Changing a minibinder against an NlpC/P60 domain-containing protein

The target was an NlpC/P60 domain-containing protein from the Terrabacteria group.

Target sequence: MAQNRQADSKTRGAEKGRRLGRGLAATALSSAIVVSGLVAGQTRAAAEPDTVSEAKSELAAIEDQSHKLDAQYTTAQANLDKAEKSLKSAEKDLVSQRAKVASMRKTLSALAANDYQNGNISLSAQMVTSGDAGQFLSRLTTMQNVSDRTKSRFQSFQSEQARLQTLEKQAASDRTTIKASRDSQAVLLKKTKAKEADAKKVLASLTAQEQQKLAREQAAAAQSRANAASQNSRSEVRSDTSASSTSSSSSSSSSSTSASGRAATAIAFAKSKIGGPYVYGGTGPTGYDCSGLMQAAWAAAGVSLPRTSQEQFGAGTSVSTSNLQPGDLVFYYSGPSHVGMYIGGGQIVHAANPSAGIKISSVGEMPITGARHVG

Starting binder: MEELLAELRRLAGQPVDENPDEPQIQFNMIVAALGEDDADEFSPEQERAFDEAEDIFNAFYDRLFEYRRRAQ

Predicted complex (target, then binder):
Amino acid sequence: MAQNRQADSKTRGAEKGRRLGRGLAATALSSAIVVSGLVAGQTRAAAEPDTVSEAKSELAAIEDQSHKLDAQYTTAQANLDKAEKSLKSAEKDLVSQRAKVASMRKTLSALAANDYQNGNISLSAQMVTSGDAGQFLSRLTTMQNVSDRTKSRFQSFQSEQARLQTLEKQAASDRTTIKASRDSQAVLLKKTKAKEADAKKVLASLTAQEQQKLAREQAAAAQSRANAASQNSRSEVRSDTSASSTSSSSSSSSSSTSASGRAATAIAFAKSKIGGPYVYGGTGPTGYDCSGLMQAAWAAAGVSLPRTSQEQFGAGTSVSTSNLQPGDLVFYYSGPSHVGMYIGGGQIVHAANPSAGIKISSVGEMPITGARHVG
Amino acid sequence: MEELLAELRRLAGQPVDENPDEPQIQFNMIVAALGEDDADEFSPEQERAFDEAEDIFNAFYDRLFEYRRRAQ
């Protein structure tokens, strides 16, 4: 019996689930029920005034979850790349090591057979004619009449066979990691697509007027975070240089002129990619994910960053988010699951998401978790 | 699934030292296992397992970053 009543309810504030199902009693308002309840009908109408607020909260949760999925995809890509390099190296070493062990086994068998034929050792014909040379050689290690040359070569053979076993174990582990990482990425992409669909459903449930109200509220929140983020250092720098009168419009360019030489290079690289695509797991040159763009931009400036936003959050030195300088990395959400580069003027450049690509945004567009100076 | 989560807890609880990649690999195994039924959506139980795995993984990274920072 399919009780197919699930997700829809959730979207409309969701199943009210059954909160909503407060249907009555419920819910929203302590619930007046009366027949004069027609008057209560007015009360009921007033109980739905926060549709935009509910959509805002739901979209924020969806965006947070979407960035977490993107960050996890990048982490899986990093594991995959590392394991592929390790496997390629191990497979190359395995070819030569297998040949080495096989050659040593052949040489050792010939020396043992020579010792047998010359009467240095007494072996049954059944042992010599065995189809398993490895077992034959193992049995030789317990015999006292085997020549010193044969014993020495057997010890070398055992050492090289142990090395072969280590390489085989590493290659098997690398193959397991590659499979798990690829399978994980397929799952993460499905979840990301589902989050895109969920966000579209929320937006489609709103009228055009409600969507405009939502956009205004989101912009106001972004501005408030951006103001808090630049309170100390941006105000001082801007006050010192531009407020003194200068004339003029020169203040509008000051953000790029205040960057250090390495930071200026990193910013120029990132800006040169604006309009390009966001690509899951991308490190360039044609598309990037959020941390891949930071990695490539700072690599152009001679600074090596780790692959993921979580790892980049440990790079360089901690910076107060109210004391940002152009080139600083700004991190967002828990994890953190997103990263951009501060470019001055309360703005970042980042690979935002697949639909928006690489763009400039307000530094306060998303909830800030911290900042790092890497240059 | 519970066994996979228990292994992630064990790996993530180890001292941060030689093999910081093991919790990442185990996390990927959990995610891959959650997707074996090829369904488009996780069940509520699968969502809880995913969220628990993510919490353990993020807590491990916090310890790793603190360790690396103190080693400076």

All structures and binding outcomes here were computed, and none was measured.

Round 1. The variant with N to L at position 28 and N to F at position 58 was compared with the starting binder, and its predicted binding was far better. In the binder's second helix, N28 had rested against target A76, A180, S181 and S184, with a hydrogen bond to S184. L28 gave up that bond and packed against A76, N79 and S184. In the third helix, N58 had made no consistent contact, whereas F58 reached target K68, A71, Q72, Q310 and G335. Burying more nonpolar surface plausibly helped, though the credit could not be divided between the changes. Both were carried forward in the running best.

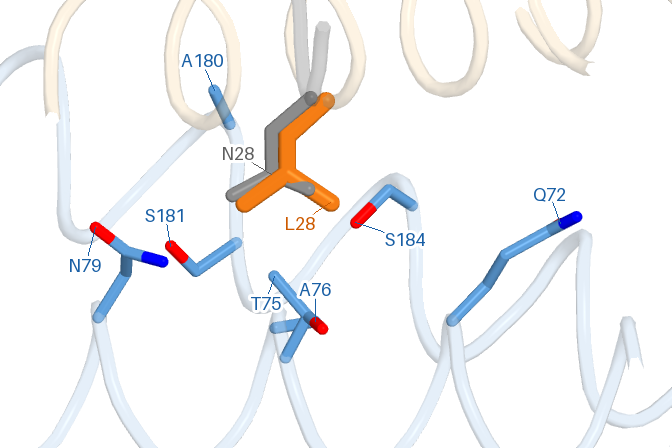
N to L at position 28 near target A76, N79 and S184, with the old side chain in gray, the new one in orange and target residues in blue. The close-ups each come from a single predicted structure, whose polar contacts are dashed; a bond that most other predictions lack is treated as absent in the text.

Round 2. Changing A to P at position 39 probably left the binder holding the target less tightly. This loop residue made a backbone hydrogen bond to target K190 both before and after, so the contacts did not explain the loss. Proline restricts the backbone and may have suited the loop poorly. A39 stayed.

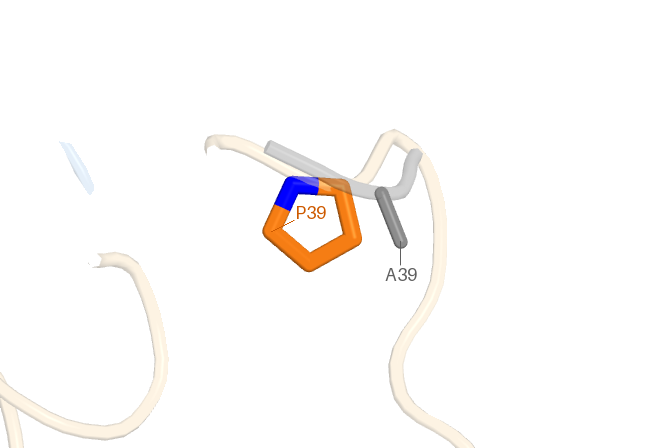
A to P at position 39, with no target residue near enough to be drawn.

Round 3. When Q to F at position 24 went into the binder, predicted affinity fell sharply. Q24, in the second helix, had lain against target T75 and hydrogen bonded to N79. The variant could not be placed reliably on the target, so its contacts were unknown. A phenyl ring cannot replace the amide's hydrogen bond and may also have been too bulky. Q24 was kept.

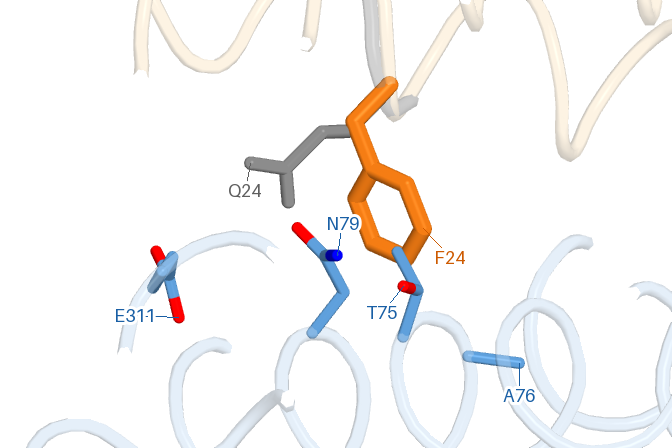
Q to F at position 24, overlaid on the earlier design's pose, near target T75, A76 and N79.

Round 4. For F to D at position 58, the computed outcome against the running best was a large loss. The ring had covered the target patch around K68, Q72 and G335, and with aspartate no trustworthy binding arrangement emerged. A short, charged side chain presumably could not fill that space, even with a target lysine nearby. This change came alone, so it showed that position 58 mattered to the prediction. F58 remained.

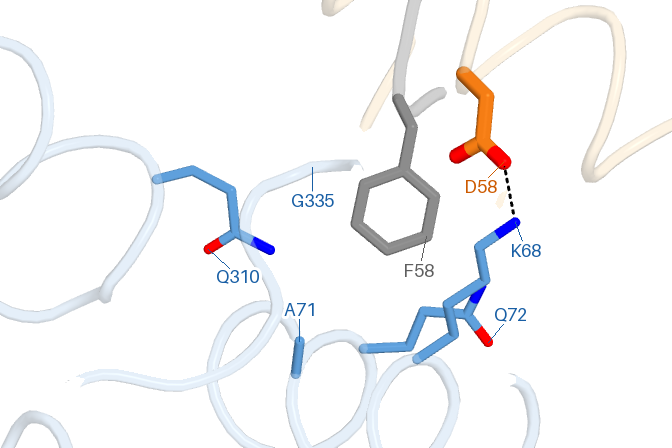
F to D at position 58, with target K68, A71, Q72, Q310 and G335.

Round 5. The variant carrying I to V at position 25 and Y to K at position 61 was predicted to bind far worse than the running best. Binder I25, in the second helix, had touched target T177, and Y61, in the third, had leaned on Q310. The modelled complex became too uncertain to read. Valine shortens one side chain, and lysine trades a flat ring for a flexible, charged one, so either could have weakened the packing. Neither was kept.

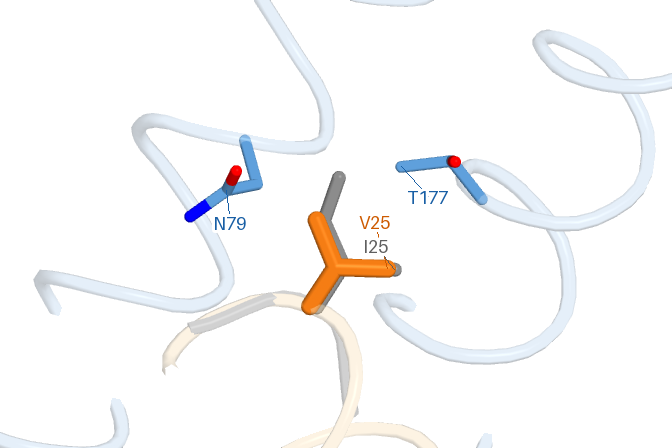
I to V at position 25, superimposed on the earlier design's pose, with target N79 and T177.

Round 6. G to M at position 35 was expected to leave the binder much more weakly bound. G35, in the second helix, had only grazed target V187, and the methionine variant had no dependable docking position. The helix may have passed so close to the target here that a long side chain had no room. Glycine stayed.

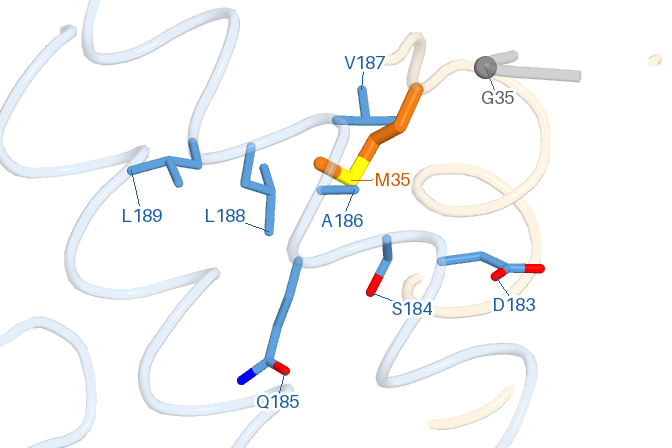
G to M at position 35, laid over the earlier design's pose, beside target residues D183 to L189.

Round 7. With D to H at position 55, modelled affinity dropped steeply. D55, in the third helix, had made no lasting contact with the target, yet the variant could not be positioned with confidence. The contacts offered no explanation, although an effect on the binder's own helix or overall charge was possible. The change was discarded.

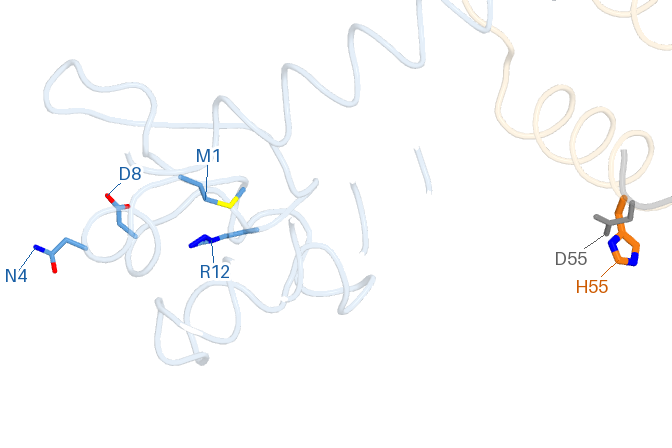
D to H at position 55, with target M1, N4, D8 and R12.

Round 8. The predicted result for D to E at position 40 together with F to N at position 58 was a heavy loss. Loop residue D40 had merely brushed target K190, while F58 had packed broadly around K68 and Q72. No reliable complex came out for the variant. Losing the ring was the likelier cause, given round 4, but a contribution from E40 could not be excluded. The running best stood.

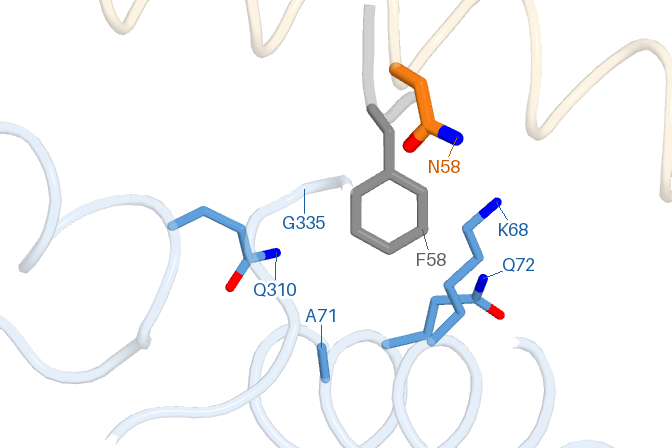
F to N at position 58, placed on the earlier design's pose, with target K68, A71, Q72, Q310 and G335.

Round 9. The variant with D to Q at position 21 was set against the running best, and its computed binding was better. D21, in the second helix, had formed a salt bridge with target K82, whereas Q21 hydrogen bonded to N79. Elsewhere, binder F57 lost its contact with target Q72. An exposed salt bridge often contributes little because water competes for both charges, and the longer, neutral amide may have fitted this spot better. Q21 joined the running best.

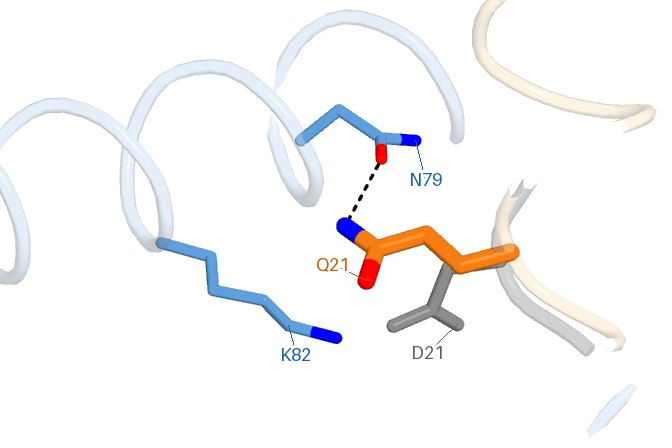
D to Q at position 21, with target N79 and K82.

Round 10. Combining E to D at position 47 with F to W at position 57 probably loosened binding. Both sat in the third helix. D47 preserved the salt bridge that E47 had made with target K191, and W57 added target Q72 to the T75 contact of F57. Binder Q21 also gained a hydrogen bond to target K82. These added contacts did not account for a loss, and neither change could be blamed individually. Both were dropped.

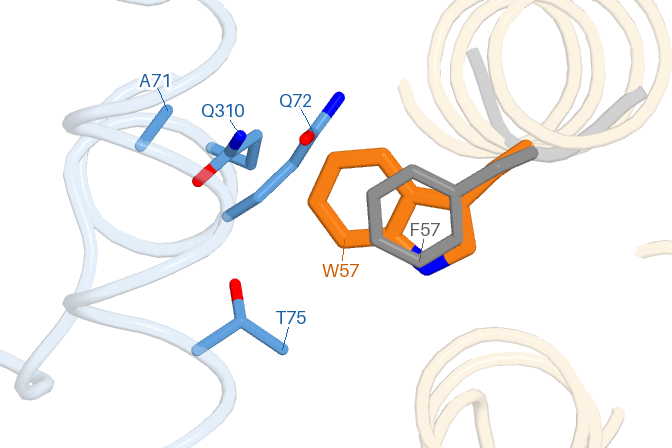
F to W at position 57, with target A71, Q72, T75 and Q310.

Round 11. Putting E to A at position 47 into the binder lowered predicted affinity greatly. The salt bridge to target K191 vanished, and alanine made no stable contact. Binder Q21, A32 and F50 also lost their respective contacts with target N79, A180 and L188. Binder A39 gained a backbone hydrogen bond to K191, but binder E41 came near the similarly charged target D198. The acid at 47 seemed to help hold the whole interface in register, and E47 was retained.

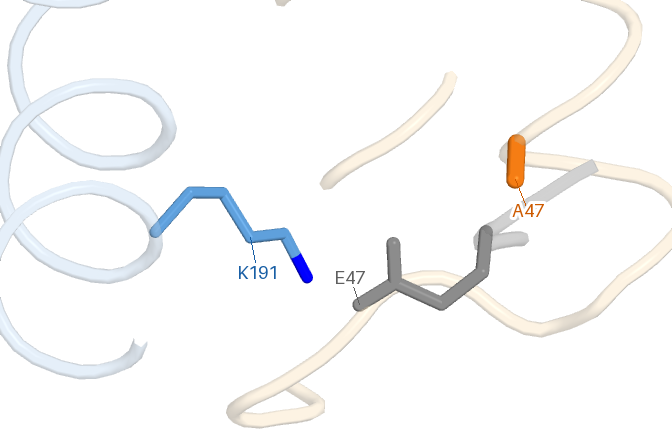
E to A at position 47, with target K191.

Round 12. For A to P at position 39 plus F to M at position 65, the modelled outcome was a large loss. Residue 39 made only glancing contact with target K190 in either form, but its loop neighbour D38 lost a salt bridge to that lysine. In the third helix, M65 kept the contact F65 had with target F313 and added G335 and P336. Binder F57 picked up target Q72, and Y61 picked up G335. Proline had already been unfavorable in round 2, so a disturbed loop was plausible, while the effect of methionine remained unresolved. Neither change was adopted.

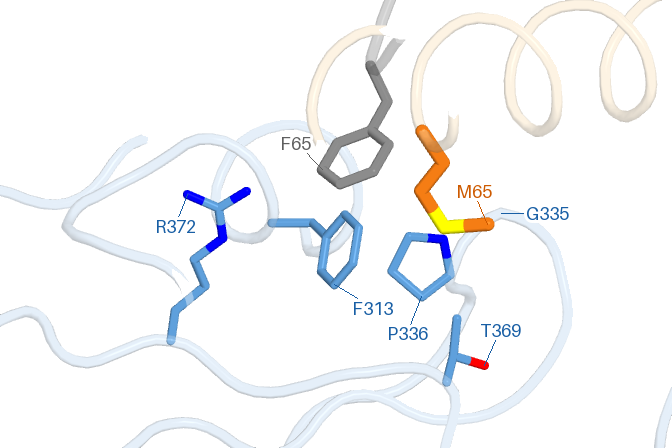
F to M at position 65, with target F313, G335, P336 and R372.

Round 13. The variant with L to Y at position 28 was judged far worse than the running best in predicted binding. L28 had fitted against target A76, N79 and S184. Y28 kept A76 and S184, exchanged N79 for T75 and A180, and hydrogen bonded to the A76 backbone. However, binder Q24 and F57 both lost target T75, and A32 lost A180. The larger ring appeared to make its own contacts at its neighbours' expense. L28 stayed.

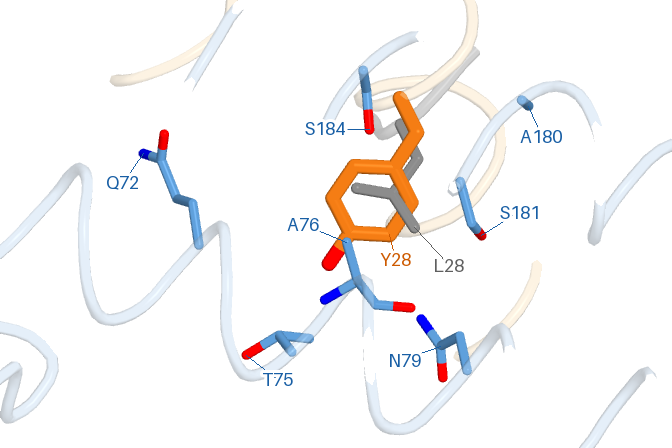
L to Y at position 28, with target T75, A76, N79, A180 and S184.

Round 14. L to Y at position 28 paired with F to A at position 50 was expected to leave binding far weaker. L28 had occupied the site by target A76 and S184, and F50, in the third helix, had nestled against target L69, L188 and K191. The variant gave no credible bound arrangement. Alanine removed most of a hydrophobic side chain, but tyrosine alone had already caused a large loss, so the cost of A50 was unknown. Both were set aside.

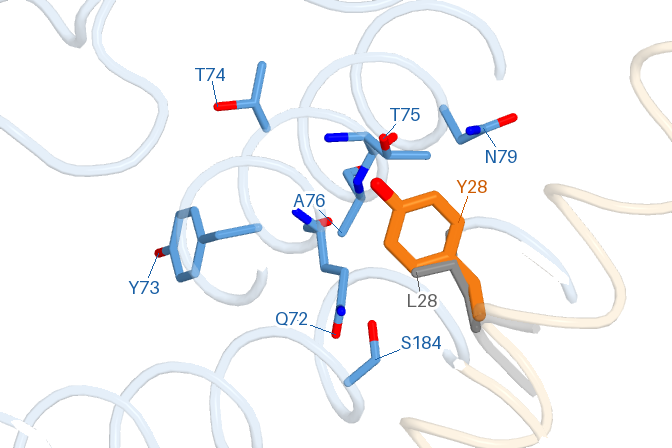
L to Y at position 28, overlaid on the earlier design's pose, near target T75, A76, N79 and S184.

Round 15. When Q to L at position 21 was introduced, computed affinity fell markedly. The hydrogen bond to target N79 disappeared, and L21 only skimmed N79 and K82, although binder L28 gained a contact with target S181. Both aspartate and glutamine had found polar partners here, which suggested that leucine had little to offer this patch. Q21 was kept.

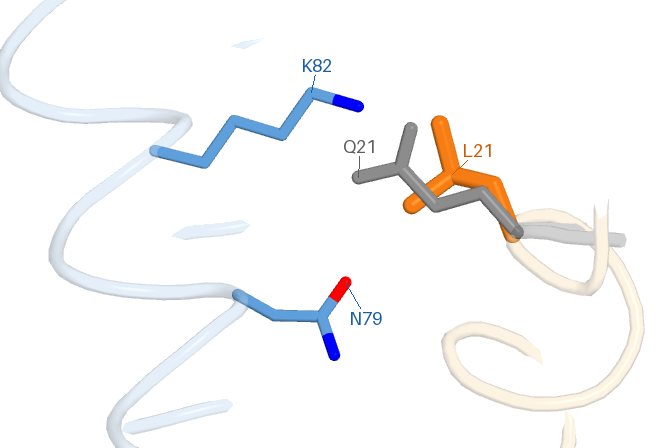
Q to L at position 21, with target N79 and K82.

The best design overall came from round 9 and carried D to Q at position 21, N to L at position 28 and N to F at position 58. It had a confidently modelled interface and was predicted to bind far better than the start.

Final binder: MEELLAELRRLAGQPVDENPQEPQIQFLMIVAALGEDDADEFSPEQERAFDEAEDIFFAFYDRLFEYRRRAQ

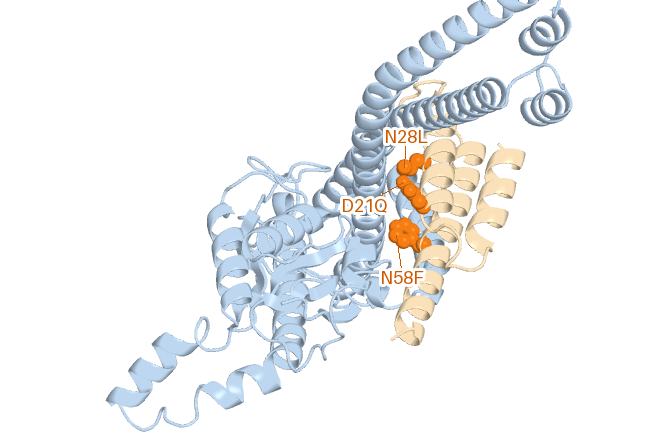
The whole final complex, with the target in pale blue, the binder in pale orange and the side chains that differ from the start as orange spheres.

For this target, the predictions favored nonpolar packing from two binder helices, flanked by polar contacts. The clearest needs were a large hydrophobic side chain, here phenylalanine, at binder position 58 against target K68, Q72 and G335, and an acid at 47 facing target K191. Leucine suited 28, near target A76 and S184, much better than tyrosine did. Glutamine was preferred at 21 and 24, where both hydrogen bonded to target N79. Binder I25, F27, V31, A32, F42, F50, E54, F57, Y61 and F65 supplied further packing, and D38 paired with target K190, but none of these was tested alone.

The predictions argued against hydrophobic replacements for those two glutamines, short polar residues at 58, added bulk at 35, proline at 39 and, for unclear reasons, histidine at 55. Extra contacts at a changed residue were a poor guide to predicted binding, especially when established contacts elsewhere were lost.